Side-chain recognition between a minibinder and a bacterial toxin

The target was a toxin from Alphaproteobacteria, or possibly one domain of it: MAHIHLQQKAQRDLIGLWQYSCDNWGDHQADVYLDALDQVFRLLADNPDLGVPCDEVRKGLRKQIHEKHLILYRTTGDTIQIIRVLAASMDYEAHLLK

The starting design was a minibinder of 91 residues: MNEELLKKIEEGKKIVEKLLAKFDPGYAKPVKEIRNSIPPNSPFAEELIRILDHLISVIENKTYAPVMKEVFLIIIYQRLEALEKRIKEAL

Co-folded model of the target and the binder:
């Protein structure tokens, strides 16, 4: 099984996403959505080529859309590195600099 | 009454701190004891019960990636702190 790493910004993205979802739809739905993201992270770890390459933004970067969010990741050996989890409507190039 | 809820919140926060330092599924038992000691006799009590049920679910989950367990534990800690603040403000 490939290893999953969350960059610190991705961890903060997930916590903020949970809080936003909880505020709008309640804690159960927020949990369900994070459960789904965990499953997507595991799928990407097992199938790292599923996401679309974004080399024009950063060499080696890939993006995967899930529902209303964009998962930005790259692979190092047997490890998938989750870089960001952003609203799909965001300008992710600007948010990568944060 | 709300003072008892604050005590139970503090106990819950200490357990989450221990889980973040070194995860141990054995902590589900003391969380269940806290949860079962709370009569659902106010909105604050009901909210604390929901947070503790969430914590138990995270502790007992066997499929989450370790990094996702950490995310959920941080969320639960923040939920406990937010509830604690709201109870104190209502006093």
């Amino acid at each position: 099984m490939a290893h999953i790493h969350l960059q610190q910004k991705a961890q903060r993205d997930l916590i903020g996403l949970w809080q936003y979802s909880c505020d709008n739809w309640g804690d159960h739905q927020a949990d369900v959505y994070l459960d789904a993201l965990d499953q997507v992270f595991r799928l990407l770890a097992d199938n790292p080529d599923l996401g679309v390459p974004c080399d024009e933004v950063r060499k080696g970067l890939r993006k995967q859309i899930h529902e209303k969010h964009l998962i930005l990741y790259r692979t190092t050996g047997d490890t998938i590195q989750i870089i960001r989890v952003l609203a799909a409507s965001m300008d992710y190039e600007a948010h990568l600099l944060k | 009454m709300n003072e008892e809820l604050l005590k139970k919140i503090e106990e819950g926060k200490k357990i989450v701190e221990k889980l973040l330092a070194k995860f141990d599924p054995g902590y589900a038992k003391p969380v269940k004891e806290i949860r079962n000691s709370i009569p659902p006799n106010s909105p604050f009590a009901e909210e604390l019960i929901r947070i503790l049920d969430h914590l138990i679910s995270v502790i007992e989950n066997k499929t989450y990636a370790p990094v996702m367990k950490e995310v959920f534990l941080i969320i639960i800690y923040q939920r406990l702190e937010a509830l604690e603040k709201r109870i104190k403000e209502a006093l």

The site on the target combined a hydrophobic surface (I4 and L6 in strands; L14, I15, W18, L34 and F41 in helices) with polar helical residues: Q11, R42 and the acidic series D27, D31, D35 and D38. The binder covered it with its fourth helix, the preceding loop, and R50 and H54 of its third helix. All structures and changes in binding described here came from computation, not experiment. Each mutant was made from, and compared with, the working design, meaning the best one up to that point.

Mutant 1. V71I with I74F was predicted to destabilize the complex severely. In the binder's fourth helix, V71 had rested against target L14 and I74 against target I15, but the mutant could not be placed on the target with confidence. Both mutations added bulk, so crowding was a plausible cause, although neither was tested alone.

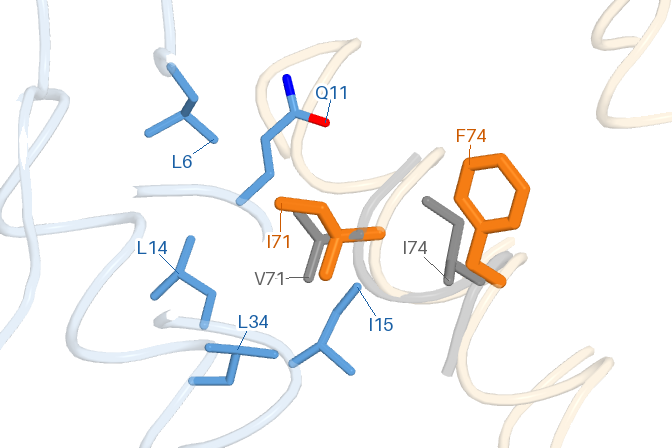
V71I and I74F near target L14 and I15, with old side chains in gray, new ones in orange and target residues in blue. Dashes in these pictures mark polar contacts in a single prediction; only those that persist from model to model count as bonds in the text.

Mutant 2. V67A with I75L ranked far worse. At the start of the fourth helix, the binder's V67 had touched target I4 and L6, whereas the shorter alanine reached only L6. Leucine at 75 kept the isoleucine's contacts with target I15 and W18. The visible loss was therefore at I4, though the altered branching at 75 may also have spoiled the fit.

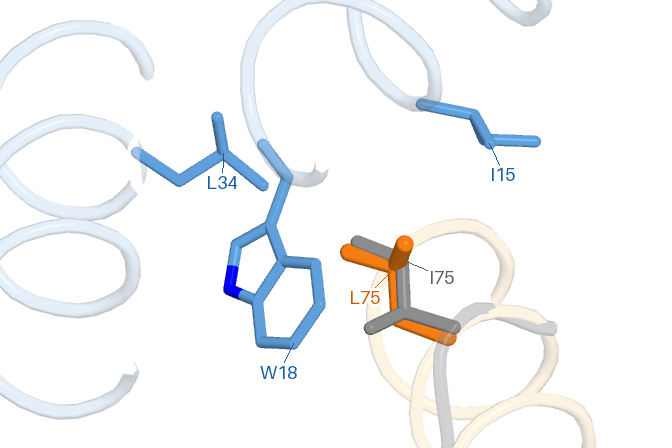
I75L beside target I15, W18 and L34.

Mutant 3. With A65P and E70D, the modelled interaction became much weaker. The backbone of the binder's loop residue A65 had hydrogen-bonded to target D38, while proline, which has no amide hydrogen, merely lay against it. Position 70 only grazed target Q11 with either acid. Binder M68 also lost contact with target L34, suggesting that the disturbance spread into the helix.

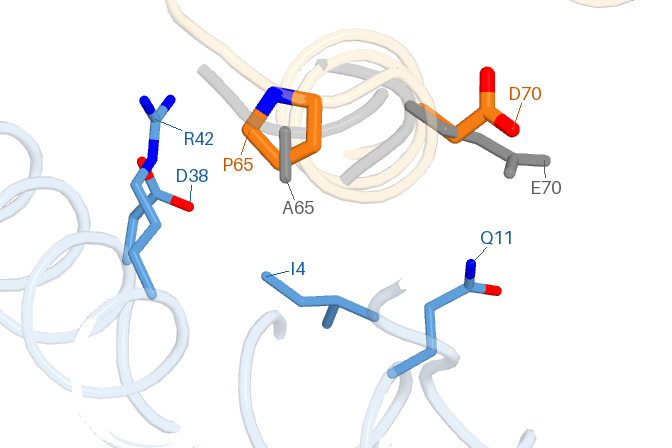
A65P and E70D with target I4, Q11, D38 and R42.

Mutant 4. Y64K left the predicted binding essentially unchanged, and the working design kept its tyrosine. This loop residue had hydrogen-bonded to target D35 and packed against D35 and D38. Lysine formed a salt bridge with D35 instead, and binder M68 gained contact with target L14. Charge pairing apparently made up for the loss of the ring without surpassing it.

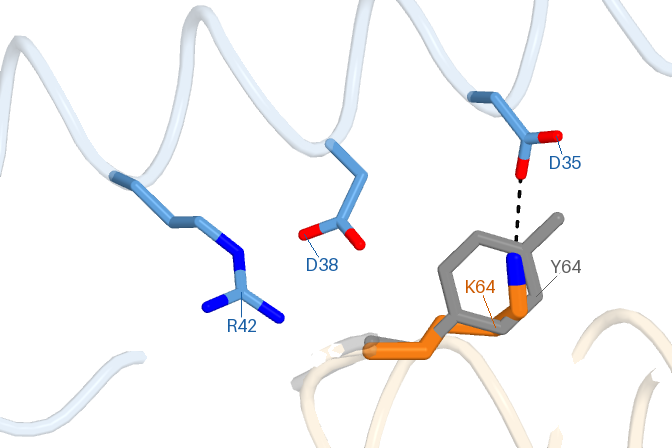
Y64K beside target D35, D38 and R42.

Mutant 5. A65N ranked about the same and was not adopted. Where the binder's alanine had offered a backbone hydrogen bond to target D38, asparagine both hydrogen-bonded to that residue and packed against it. Neighboring binder Y64 lost its own contact with D38, so gain and loss may have cancelled.

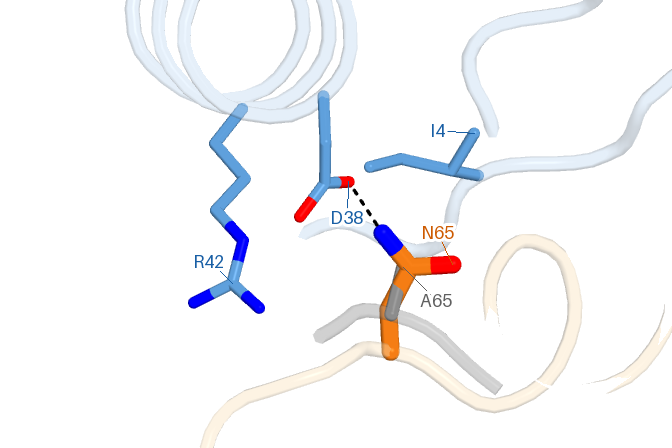
A65N beside target I4, D38 and R42.

Mutant 6. V71T with R79H was expected to hurt binding badly. Threonine stayed against target L14 and added a hydrogen bond to Q11. Histidine, farther along the same helix, still touched target W18 and D27, but a hydrogen bond replaced arginine's salt bridge to D27. The binder's acidic E47 now lay close to D27, and its H54 and A65 lost their hydrogen bonds to target D31 and D38. New bonds from binder T63 and E70 evidently did not make up for a poorer match to the acidic residues.

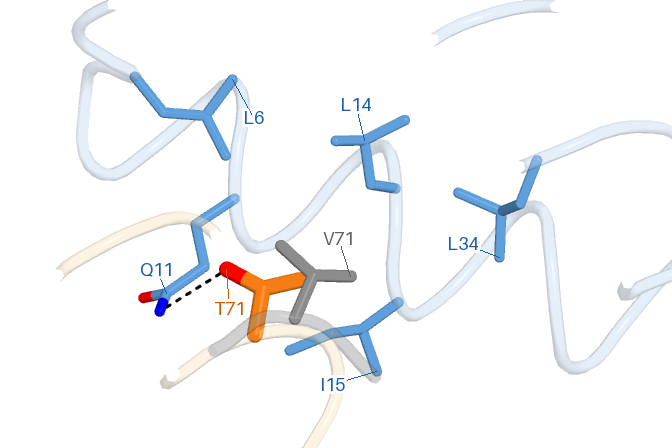
V71T among target L6, Q11, L14, I15 and L34.

Mutant 7. I75F with R79Q ranked far below the working design. Binder I75 had packed against target I15 and W18, and R79 had lain against W18 while pairing with D27. No reliable binding arrangement emerged for the mutant. Phenylalanine may have been too large, and neutral glutamine could not form the salt bridge, but their effects could not be separated.

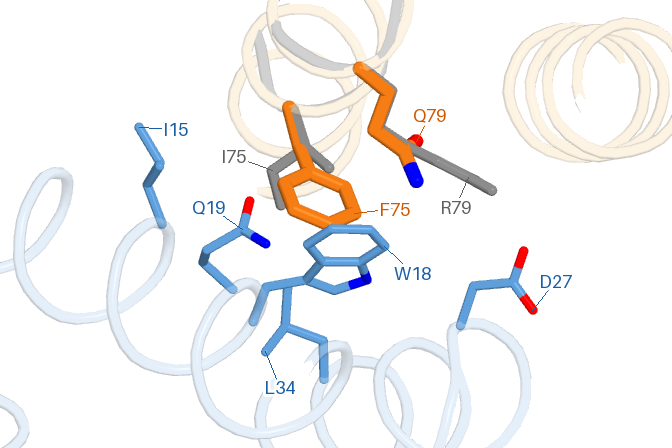
I75F and R79Q, overlaid on the earlier design's pose, with target I15, W18, Q19, D27 and L34.

Mutant 8. A65V with V67L greatly weakened the modelled interaction. The binder's new valine at 65 touched target I4 and R42 but lacked the backbone hydrogen bond to D38. Leucine at 67 kept target L6 and lost I4, just as alanine had. Since a larger side chain also missed I4, shape or loop position seemed to matter more than size alone.

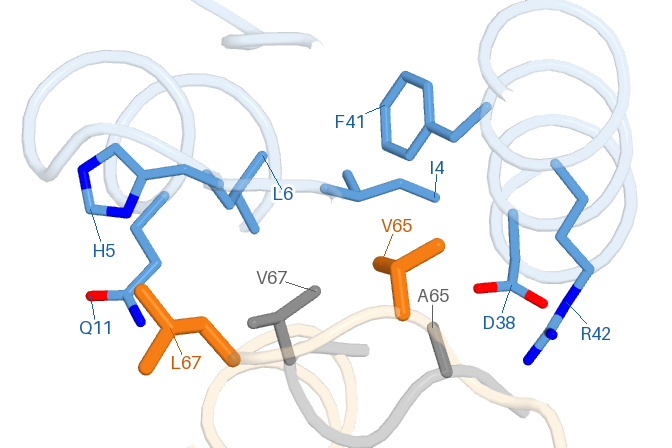
A65V and V67L with target I4, L6, D38 and R42.

Mutant 9. R79V alone was predicted to destabilize the complex greatly. The binder's arginine had laid its long side chain against target W18 and formed a salt bridge with D27. Short, uncharged valine was ill suited to either role, and the mutant's position on the target became uncertain. This isolated the importance of R79 and suggested that its replacement had also contributed in mutants 6 and 7.

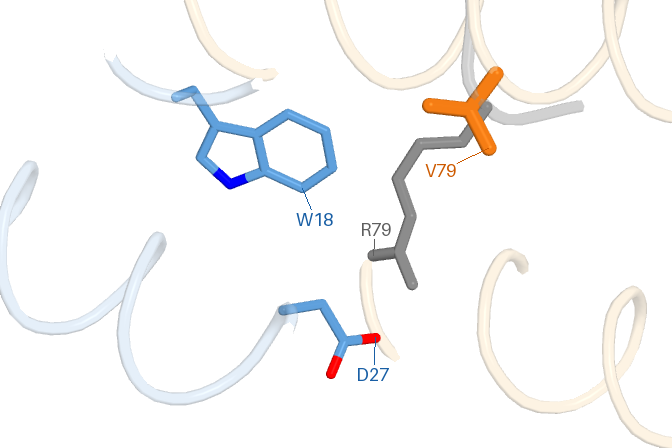
R79V beside target W18 and D27.

Mutant 10. The pair M68N and Q78S ranked far worse. Binder M68 had packed against target L34, D38 and F41, whereas Q78, later in the same helix, had only brushed I15. The mutant gave no dependable pose to inspect. Placing a short polar amide on a largely hydrophobic patch was the likelier cause, though Q78S could not be excluded.

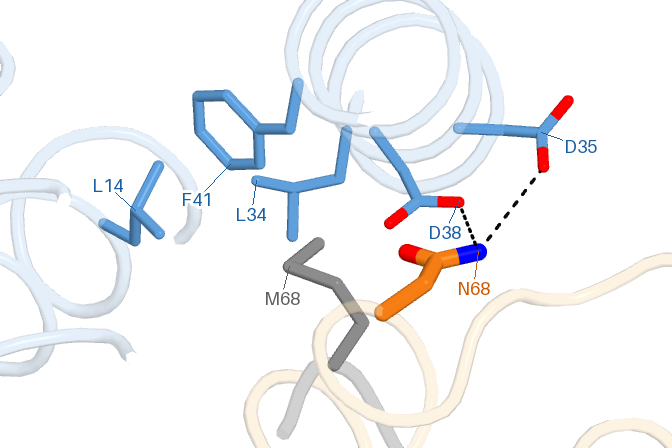
M68N beside target L34, D38 and F41.

Mutant 11. E3K with F72Y was predicted to stabilize the complex, and this became the working design. Binder F72 had packed against target D31 and L34. Tyrosine kept the L34 contact and hydrogen-bonded to D35 and the backbone of D31, as suited a ring at the border between nonpolar and acidic surfaces. Binder Y64 and A65 lost their contacts with target D38, so the A65 backbone bond appeared dispensable. Position 3, in the first helix, had no persistent target contact before or after, but its charge reversal may have contributed from a distance.

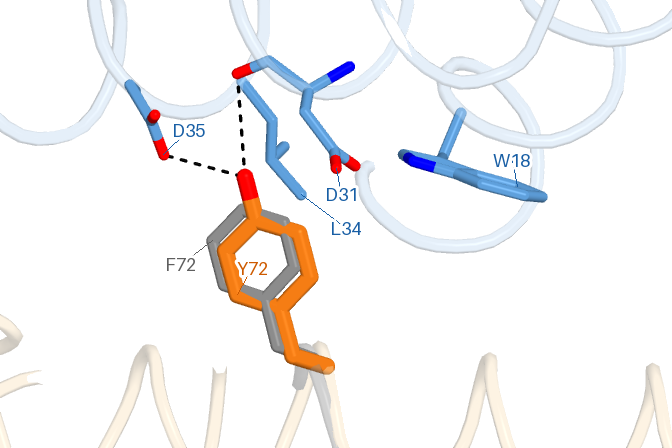
F72Y beside target W18, D31, L34 and D35.

Mutant 12. M68W with V71M was expected to hurt considerably. The binder's M68 had fitted against target L34, D38 and F41, and V71 against L14. With both enlarged, no trustworthy model of the complex was obtained. As in mutant 1, the hydrophobic center of the interface seemed to have little spare room.

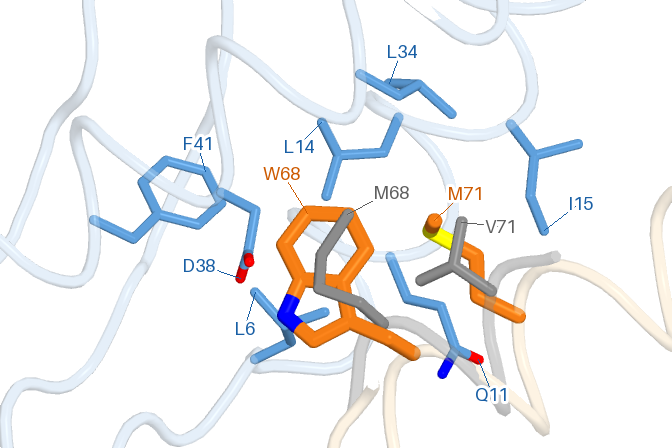
M68W and V71M with target L14, L34, D38 and F41.

Mutant 13. V67H with Y72R ranked better, and both mutations entered the working design. Histidine preserved the valine's packing on target I4 and L6 and added a hydrogen bond to D38. Arginine retained the L34 contact and the bond to the D31 backbone, and formed salt bridges with D31 and D35. Meanwhile binder Y64 lost its hold on target D35, and H54 no longer packed against D31. This comparison alone could not assign the gain to either mutation.

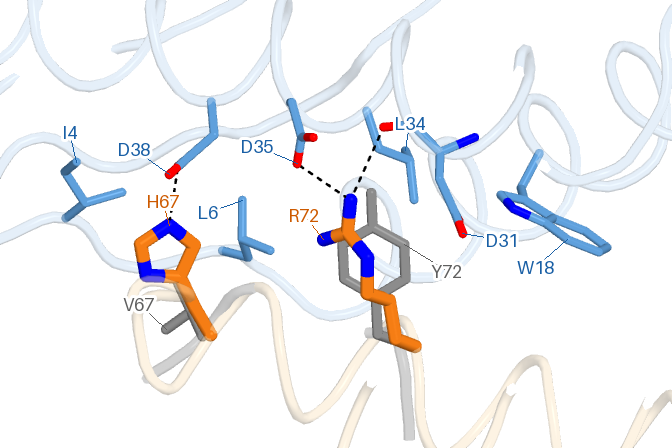
Y72R and V67H with target I4, L6, D31, L34, D35 and D38.

Mutant 14. The reversion R72Y made the modelled interaction stronger again and was carried forward. Tyrosine gave up the salt bridges but packed against target D31 and L34 and hydrogen-bonded to D35 and the D31 backbone. Binder H54 and Y64 recovered their lost contacts, suggesting that the ring suited its neighbors better than arginine had. The new working design differed from mutant 11 only by V67H, which showed that the histidine itself was predicted to help.

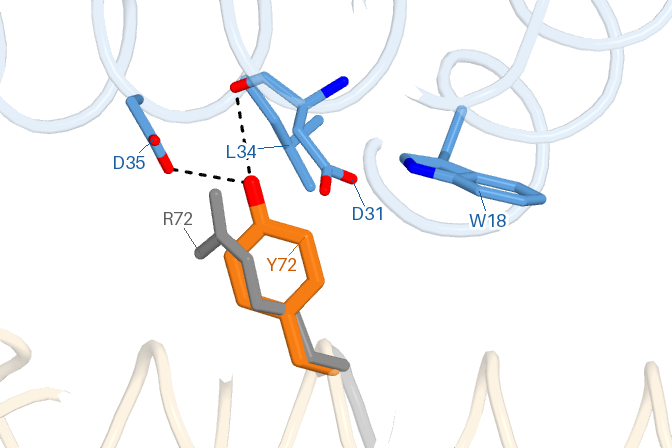
R72Y beside target W18, D31, L34 and D35.

Mutant 15. H54N with I74V ranked far worse. From the binder's third helix, H54 had packed against target W18 and D31 and hydrogen-bonded to D31, which the smaller asparagine scarcely reached. Valine at 74 still touched target I15, while binder Y64 stopped packing against D35. The contacts pointed mainly to the missing histidine, although a shorter side chain at 74 may have added to the cost.

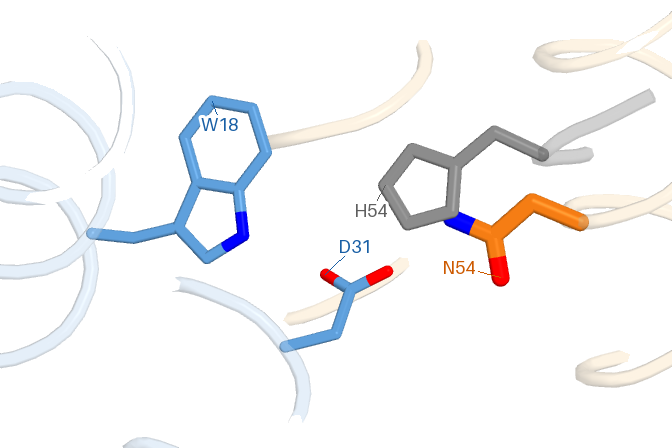
H54N beside target W18 and D31.

Mutant 16. E70D with Y72W was predicted to destabilize the complex markedly. Tryptophan still packed against target D31 and L34 but lacked the tyrosine's hydrogen bonds, and position 70 remained at the fringe of target Q11. Binder R50 lost its salt bridge to target D27, and H54 lost both its W18 contact and its bond to D31. New contacts by binder M68, V71 and R79, including a salt bridge from R79 to D31, did not compensate. The larger ring may have shifted the interface, but E70D was never tested alone.

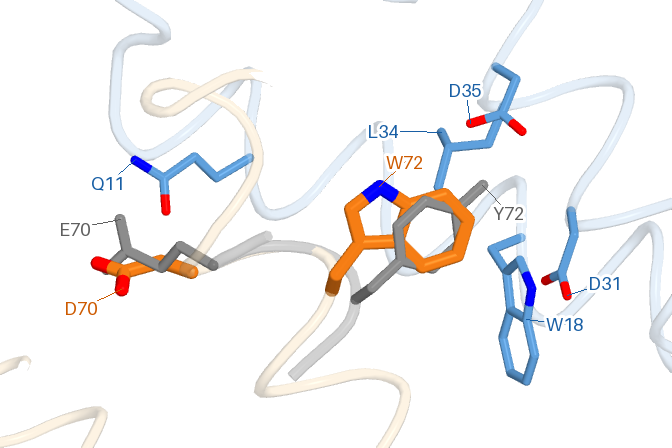
Y72W and E70D with target Q11, D31, L34 and D35.

Mutant 17. With H67I and E70R, the modelled interaction grew much weaker. Isoleucine at binder position 67 touched only target L6, giving up the histidine's contact with I4 and its bond to D38. Arginine at 70, like glutamate, hardly met target Q11. The losses at 67 offered the simpler explanation, though the charge reversal could also have mattered.

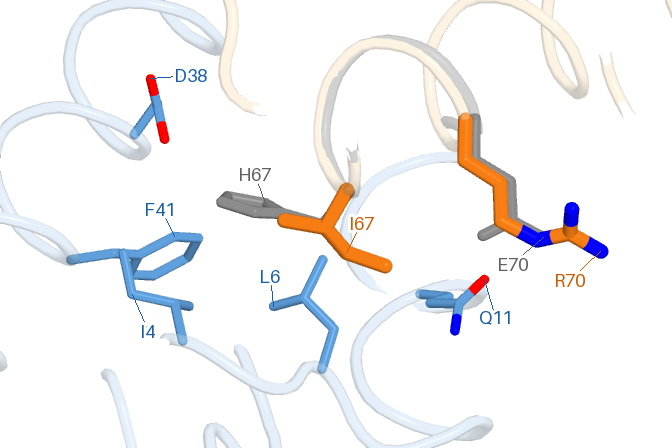
H67I and E70R with target I4, L6, Q11 and D38.

The best design overall was mutant 14, which carried E3K, V67H and F72Y. It ranked far better than the starting design, and its interface was predicted with confidence.

Its sequence was: MNKELLKKIEEGKKIVEKLLAKFDPGYAKPVKEIRNSIPPNSPFAEELIRILDHLISVIENKTYAPHMKEVYLIIIYQRLEALEKRIKEAL

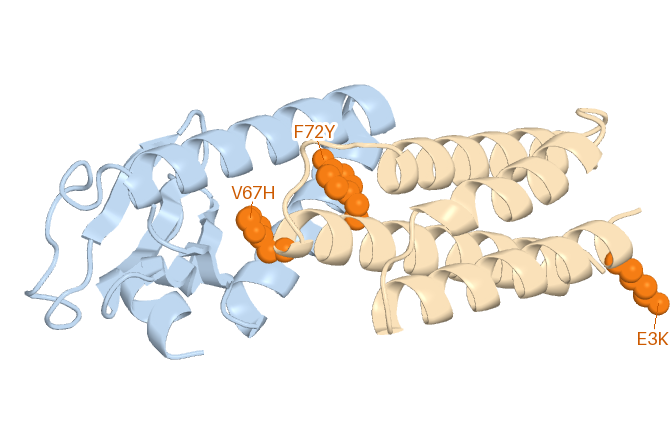
The final complex, with the target in pale blue, the binder in pale orange and the side chains that differ from the start as orange spheres.

Against this target, the predictions favored a closely fitted hydrophobic center bordered by partners for the aspartates. The center comprised binder M68 on target L34, V71 on L14, I74 on I15, and I75 on I15 and W18. Every mutant that altered one of these ranked far worse, although each carried a second mutation.

At the border, the preferred side chains combined packing with a polar bond: histidine at 67 for target I4, L6 and D38, tyrosine at 72 for D31, L34 and D35, histidine at 54 for W18 and D31, and arginine at 79 for W18 and D27. Binder R50 also paired with D27. The loop, whose T63 bonded to target R42 through a backbone contact, tolerated lysine at 64 or asparagine at 65 without predicted gain.

The predictions argued most directly against removing R79 and, with less certainty, against extra bulk or polarity in the center and replacements at 67 that lost target I4. Nor did they favor positive charge wherever an aspartate was within reach: at 72, a tyrosine that preserved its neighbors' contacts ranked above an arginine that formed salt bridges.